Designing a minibinder for the thioester hydrolase YbgC

The target is the acyl-CoA thioester hydrolase YbgC from Bacteroidota: MEHKTHIKVRYYETDQMGVVHHSNYIRYFETAREEMMDHFGVPYTYTESLGIIMPVHAIHCDYIHPARYGQVLTVVTTIKEMPRSRITFHYRVLNDSDTLLATGYVTLAFVNASRGVPVRAPRFLTEVLEKYVNLKKTNQQENV

The starting minibinder: GTWRGRREEIIEVNGKKYKLFDTKEIYKDKDGKWIAKGVVELYDENGKFLMAEESSFSTRIMPFNEVLAELEALVEYFKEFIRRLLEAR

Structure prediction before any mutation:
Amino acid sequence: MEHKTHIKVRYYETDQMGVVHHSNYIRYFETAREEMMDHFGVPYTYTESLGIIMPVHAIHCDYIHPARYGQVLTVVTTIKEMPRSRITFHYRVLNDSDTLLATGYVTLAFVNASRGVPVRAPRFLTEVLEKYVNLKKTNQQENV
Amino acid sequence: GTWRGRREEIIEVNGKKYKLFDTKEIYKDKDGKWIAKGVVELYDENGKFLMAEESSFSTRIMPFNEVLAELEALVEYFKEFIRRLLEAR
């Protein structure tokens, strides 16, 4: 299950040399996963309406080449595994020449907001993801 | 060569006090990349663990002082995220 988000680098995201501050990649990741979830009909607002919040548990980013002011980045967001107690989004960040600039992942938990306790991924979300993860798993089996 | 930093602070949100801890770690791996790791932990005023957030990144493209500055910015980003979660309660 994969989604592409296009982000134009803004001047205020860069240092004096026009290089994107690393902390802005985390914001790019957030934008990308929000767009992905909206695109597949599982927006965060629906999850929240069911009393479930999705706090960030872990973030990782490997910075390979700098991104610069004026570039249009493509953030490729992938879900590779069915969520259970957590969901992990994988990211690849490409510049407008298709050079890989960064990779990373963000893991979010599912928490019942009123009780403050961890829960499993809600069924509506796993039902949507099953359609895409199962199709991807079949194709991967053909490659082995 | 591992650089470590740890900070404790007391925050107040909506009249309630909490303890924030951050632990930072920076080192070079065997391939010469900087590895930076940060953990932010939240406790209530009685010492009950509430949540933690973890961050890490790696880079060859900046010197140590910039790596440290970026790690500190990430830690502050998570502290602000936690404040907003607490304000919404």

Every structure and binding effect described here is computed rather than measured.

Problem: The first trial changes the binder's A to T at position 52, on strand 4, and E to Q at position 70, on the helix. A52 grazes the target's V56 and H57. E70 rests against target H21 and H22 and hydrogen-bonds to H21 and the backbone of H22 and S23. Would these mutations make the complex more or less stable?

Solution: About equally stable, by prediction, so neither is kept. T52 adds a backbone hydrogen bond to target H57, while Q70 keeps its packing but bonds only to the H22 backbone. Small gains and losses may cancel.

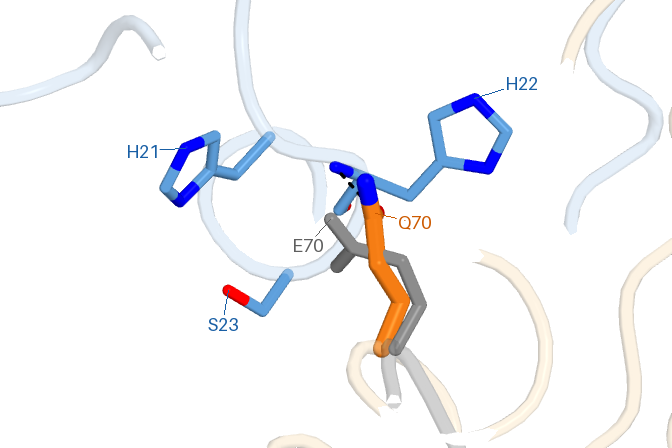
E to Q at position 70, with the old side chain in gray, the new one in orange and target H21, H22 and S23 in blue. Only one of the repeated predictions is pictured each time, with dashes for its possible hydrogen bonds; the text counts only contacts that most of the models share.

Problem: This trial changes T to S at position 59 and E to D at position 70. T59, on strand 4, brushes target H22 and Y63, while E70 bonds to H21, H22 and S23. Do the mutations improve complementarity at the interface?

Solution: No, predicted binding worsens, and the starting design stays. S59 makes little contact, and D70 reaches only target H22. Aspartate may bring the same negative charge to this surface with fewer hydrogen bonds to offset the cost of shedding water, though either mutation could be responsible.

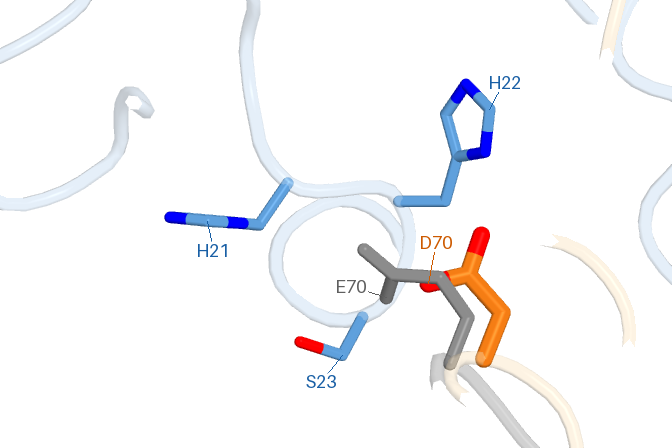
E to D at position 70, beside target H21, H22 and S23.

Problem: The binder's F57, on strand 4, nestles against target H22, C61 and Y63. Is binding worse or better with F to E at position 57?

Solution: Far worse, as computed, so F57 stays. The variant cannot be placed reliably on the target, which leaves its contacts unknown. Putting a charge where an aromatic ring sits probably removes important nonpolar packing.

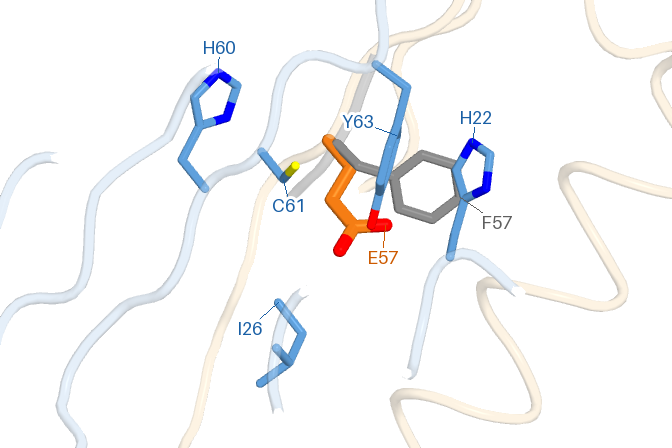
F to E at position 57, laid onto the earlier design's pose, with target H22, I26, H60, C61 and Y63.

Problem: Next come S to A at position 55 and E to T at position 70. S55, on strand 4, only skims target I59, and E70 has its hydrogen bonds to H21, H22 and S23. Will the binder engage the target more strongly?

Solution: Yes, far more strongly in the prediction, making this the best design so far. A55 still only skims I59, and T70 leans on H22 without the old hydrogen bonds. Binder I61 and M62 now reach target Y63, and binder S56 adds a backbone hydrogen bond to target H60. A small, uncharged residue at 70 may let the neighboring surfaces settle together, and alanine may suit the nonpolar I59, but the trial cannot divide the credit.

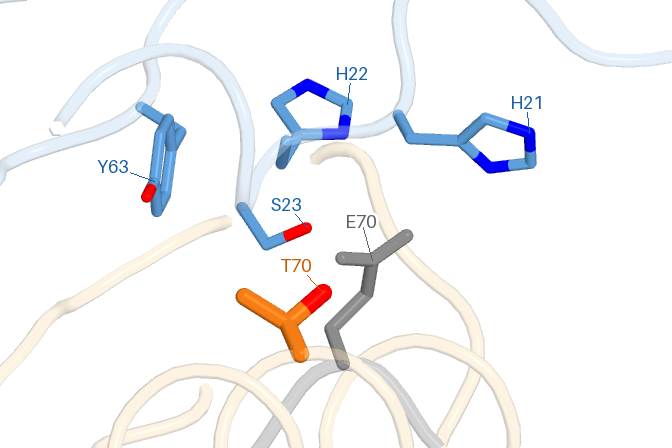
E to T at position 70, with target H21, H22, S23 and Y63.

Problem: The binder's E53, on strand 4, makes only glancing contact with target V56 and H57. Can I order E to S at position 53 without worrying about losing binding?

Solution: Yes, binding is expected to improve, and S53 joins the best design so far. The serine hydrogen-bonds to the backbone of target V56. Its short hydroxyl side chain probably fits beside this stretch of backbone better than a long, charged one.

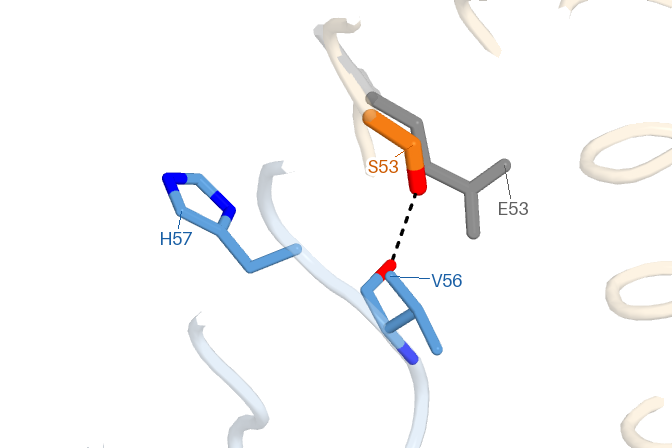
E to S at position 53, next to target V56 and H57.

Problem: This trial changes R to Y at position 60, in a loop, and F to M at position 78, on the helix. R60 grazes target Y63, and F78 presses against V56 and I59. Does the pair undermine what the best design so far does well?

Solution: No, it keeps pace in predicted binding, but is not adopted. Y60 stays peripheral. M78 holds target I59 and loses V56, while binder A55 and T70 gain packing against target I59 and Y63, respectively. A flexible nonpolar side chain seems an adequate substitute for the ring.

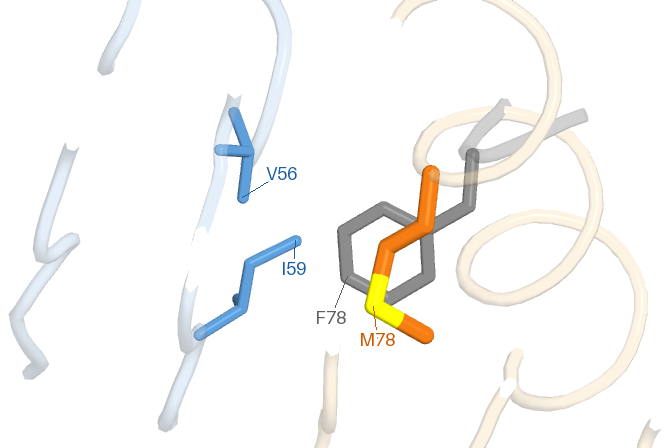
F to M at position 78, with target V56 and I59.

Problem: Now consider T to R at position 59 and F to Y at position 78. T59 lightly touches target Y63, and F78 covers V56 and I59. If both went into the binder, would the complex be more or less stable?

Solution: Far less stable, by prediction, and both are dropped. R59 bonds to target H22 and lies against Y63, and Y78 hydrogen-bonds to the backbone of target H57, A58 and I59. However, binder I61 loses its hold on target Y63, I64 and H65. The arginine may displace that loop, or the tyrosine hydroxyl may crowd the paired strands. Extra hydrogen bonds do not guarantee a better interface.

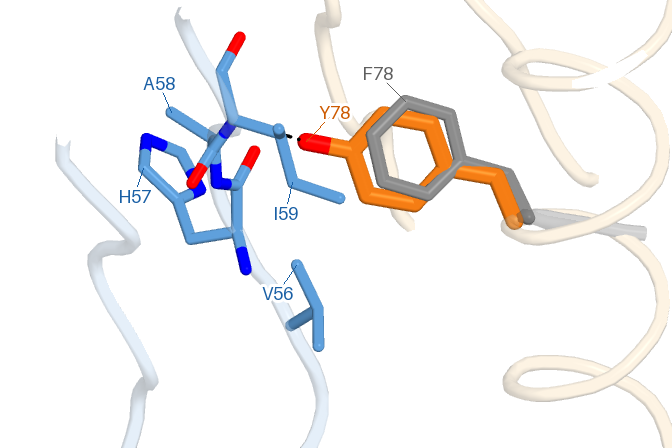
F to Y at position 78, alongside target V56, H57, A58 and I59.

Problem: Here the mutations are S to F at position 53 and A to R at position 73. S53 bonds to the backbone of target V56, and A73, on the helix, scarcely reaches target S23. Do they improve complementarity?

Solution: No, modelled binding worsens, so neither is kept. F53 rests on V56 without the hydrogen bond. R73 bonds to S23, but binder Y77 loses its bond to target E30. The larger side chains may disturb more than they add.

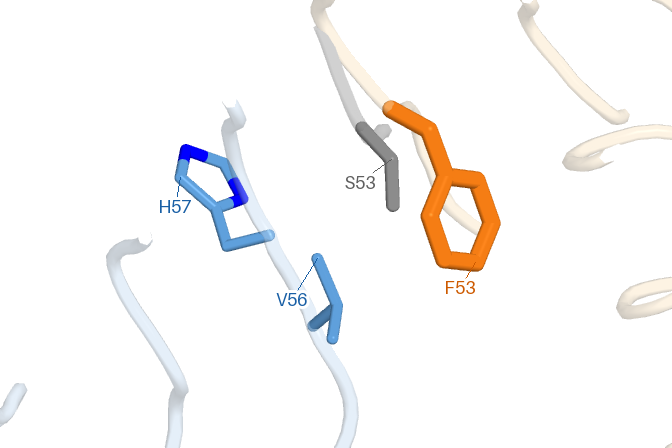
S to F at position 53, near target V56 and H57.

Problem: This trial changes A to I at position 55 and S to L at position 58, both on strand 4. A55 brushes target I59. S58 pairs its backbone with target C61 and Y63 and also hydrogen-bonds to D62. Is binding worse or better?

Solution: Neither; predicted binding is about the same, and the best design so far stands. I55 still only brushes I59. L58 preserves the backbone pairing and replaces the D62 bond with packing, which suggests that the backbone matters more here than the side chain.

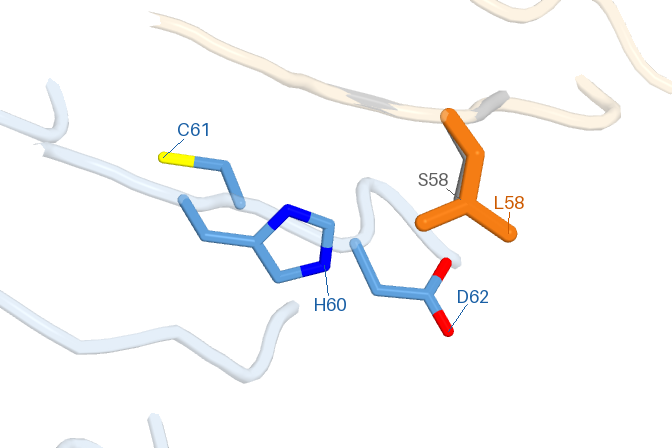
S to L at position 58, with target H60, C61 and D62.

Problem: Binder A52 and T59 make faint contact with target H57 and Y63, respectively. Will A to T at position 52 and T to W at position 59 let the binder engage more strongly?

Solution: No, far less strongly, as computed, and both are discarded. T52 adds little. W59 lies against target H22 and Y63, while binder I61 again loses target Y63, I64 and H65. Since T52 appears earlier in a neutral pair, bulk at 59 is the likelier cause.

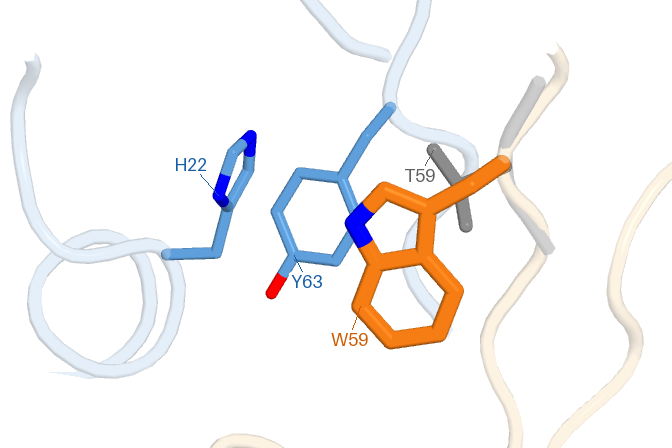
T to W at position 59, beside target H22 and Y63.

Problem: R89, at the binder's C terminus, just grazes target A113. Can I order R to Q at position 89 without risking binding?

Solution: Yes, binding is predicted to hold steady, though the mutation is not carried forward. Q89 skims target A113 and G116, and elsewhere binder E66 gains a hydrogen bond to target H22. The chain end probably contributes little.

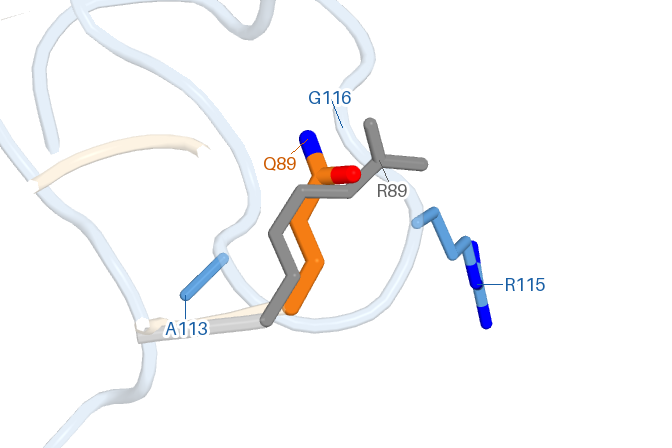
R to Q at position 89, with target A113, R115 and G116.

Problem: This trial combines T to F at position 59 with I to Q at position 61. T59 hardly meets target Y63, whereas I61, in the loop, spans target Y63, I64, H65 and P66. Does the pair undermine the best design so far?

Solution: Yes, predicted binding falls, and the pair is set aside. F59 sits against target H22 and Y63, but Q61 finds no lasting contact, and binder M62 loses Y63. Both crowding at 59 and the loss of a nonpolar side chain at 61 could loosen the loop.

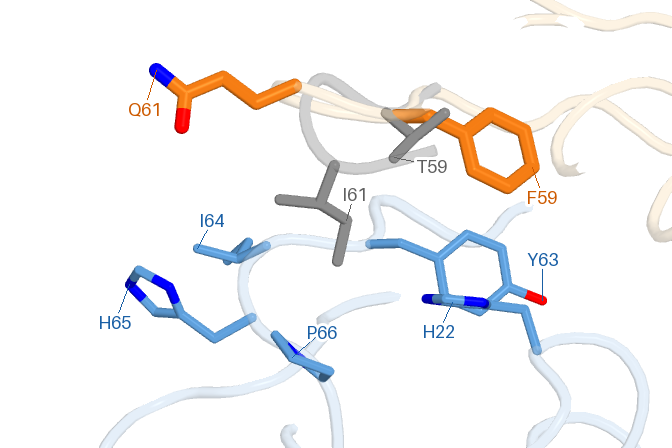
I to Q at position 61 and T to F at position 59, with target H22, Y63, I64, H65 and P66.

Problem: Next are S to T at position 58 and R to Q at position 89. S58 hydrogen-bonds to target C61, D62 and Y63, and R89 brushes A113. Would the complex be more or less stable?

Solution: About equally stable in the prediction, so nothing changes. T58 makes the same bonds, presumably because threonine retains a hydroxyl and suits a strand. Q89 has no persistent contact with the target.

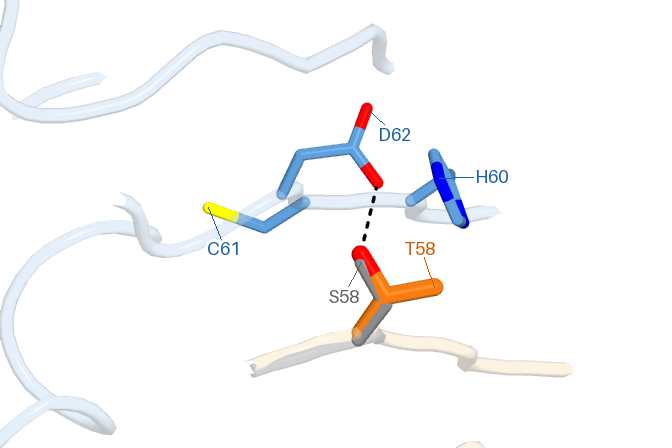
S to T at position 58, alongside target H60, C61 and D62.

Problem: On the helix, this trial changes F to L at position 78 and F to S at position 81. F78 lies against target V56 and I59, and F81 against P55. Do these mutations improve complementarity?

Solution: Yes, computed binding improves, and this becomes the best design so far. L78 keeps both nonpolar contacts, while S81 touches target V56 and hydrogen-bonds to its backbone. Binder S53 trades its own V56 bond for packing against target H57, binder A55 closes on I59, and binder T59 bonds to the backbone of target Y63. Smaller helix side chains may let the binder sit more snugly, though neither mutation is tested alone.

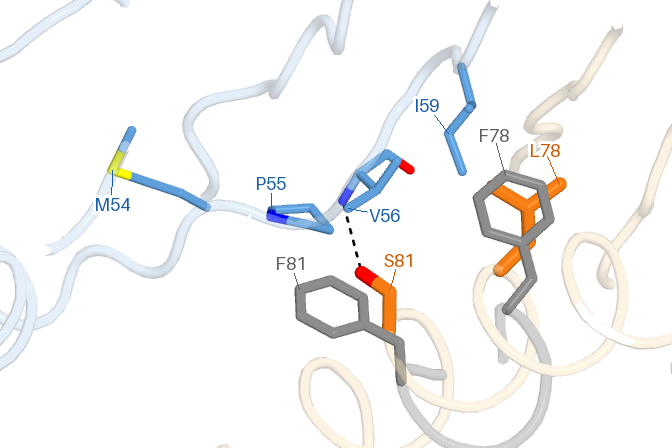
F to S at position 81 and F to L at position 78, with target M54, P55, V56 and I59.

Problem: The binder's loop residue M62 rests against target H22 and Y63. Is binding worse or better with M to A at position 62?

Solution: Neither; it is predicted to stay about level, and M62 remains. A62 keeps H22 but loses Y63, and binder T59 switches its hydrogen bond from Y63 to H22. Neighbors seem able to compensate for the shorter side chain.

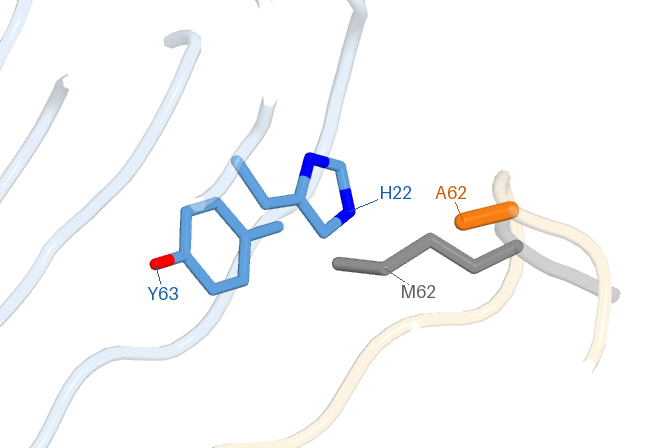
M to A at position 62, near target H22 and Y63.

Problem: This trial changes S to Q at position 56 and L to W at position 85. S56, on strand 4, pairs with the backbone of target I59 and C61 and hydrogen-bonds to H60. L85, on the helix, contacts target I53 and V111. Will the binder engage more strongly?

Solution: No, about as strongly, by prediction, and neither mutation is kept. Q56 retains the backbone pairing and lies against H60 without bonding to it. W85 adds target G116, and binder K33 forms a salt bridge with target D62. The contacts do not make clear why these additions bring no net gain.

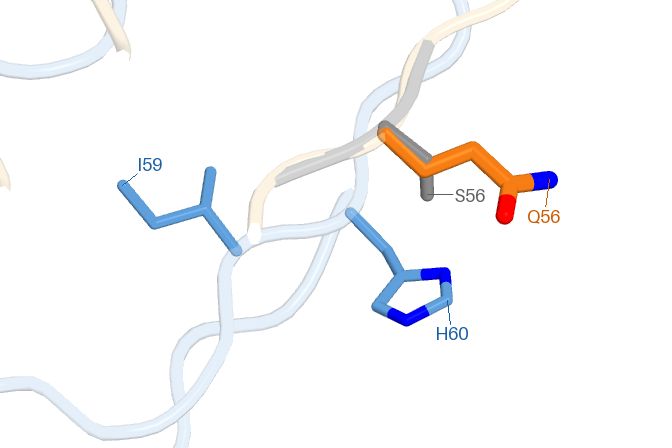
S to Q at position 56, beside target I59 and H60.

The best design overall carries S53, A55, T70, L78 and S81, and is predicted to bind far better than the start, with a confidently modelled interface: GTWRGRREEIIEVNGKKYKLFDTKEIYKDKDGKWIAKGVVELYDENGKFLMASEASFSTRIMPFNEVLATLEALVEYLKESIRRLLEAR

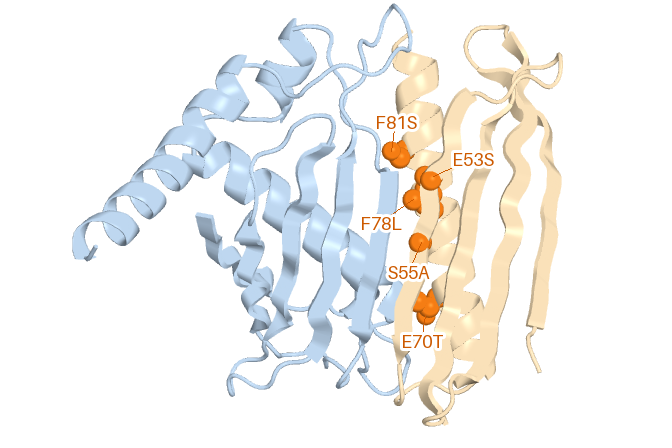
The whole final complex, with the target in pale blue, the binder in pale orange and side chains that differ from the start as orange spheres.

The predictions favor a binder that pairs a strand with the target's, using the backbone of binder positions 54, 56 and 58 to meet target H57, I59, C61 and Y63. The side chains at 56 and 58 can vary. Along this strand and the following loop, the favored residues are serine at 53, a nonpolar residue such as alanine at 55, aromatic phenylalanine at 57, compact threonine at 59, and isoleucine at 61 to cover target Y63 through P66.

On the helix, they favor small, neutral threonine at 70 beside target H22, leucine at 74 against target I26, and tyrosine at 77 bonding to target E30. Leucine at 78 together with serine at 81 suits target V56 and I59, and a nonpolar residue at 85 covers target I53 and V111. The clearest things to avoid are a negative charge at binder position 57 and bulk at 59. Binder F53, Q61, D70, R73 and Y78 also deserve caution, although each is seen only alongside another mutation.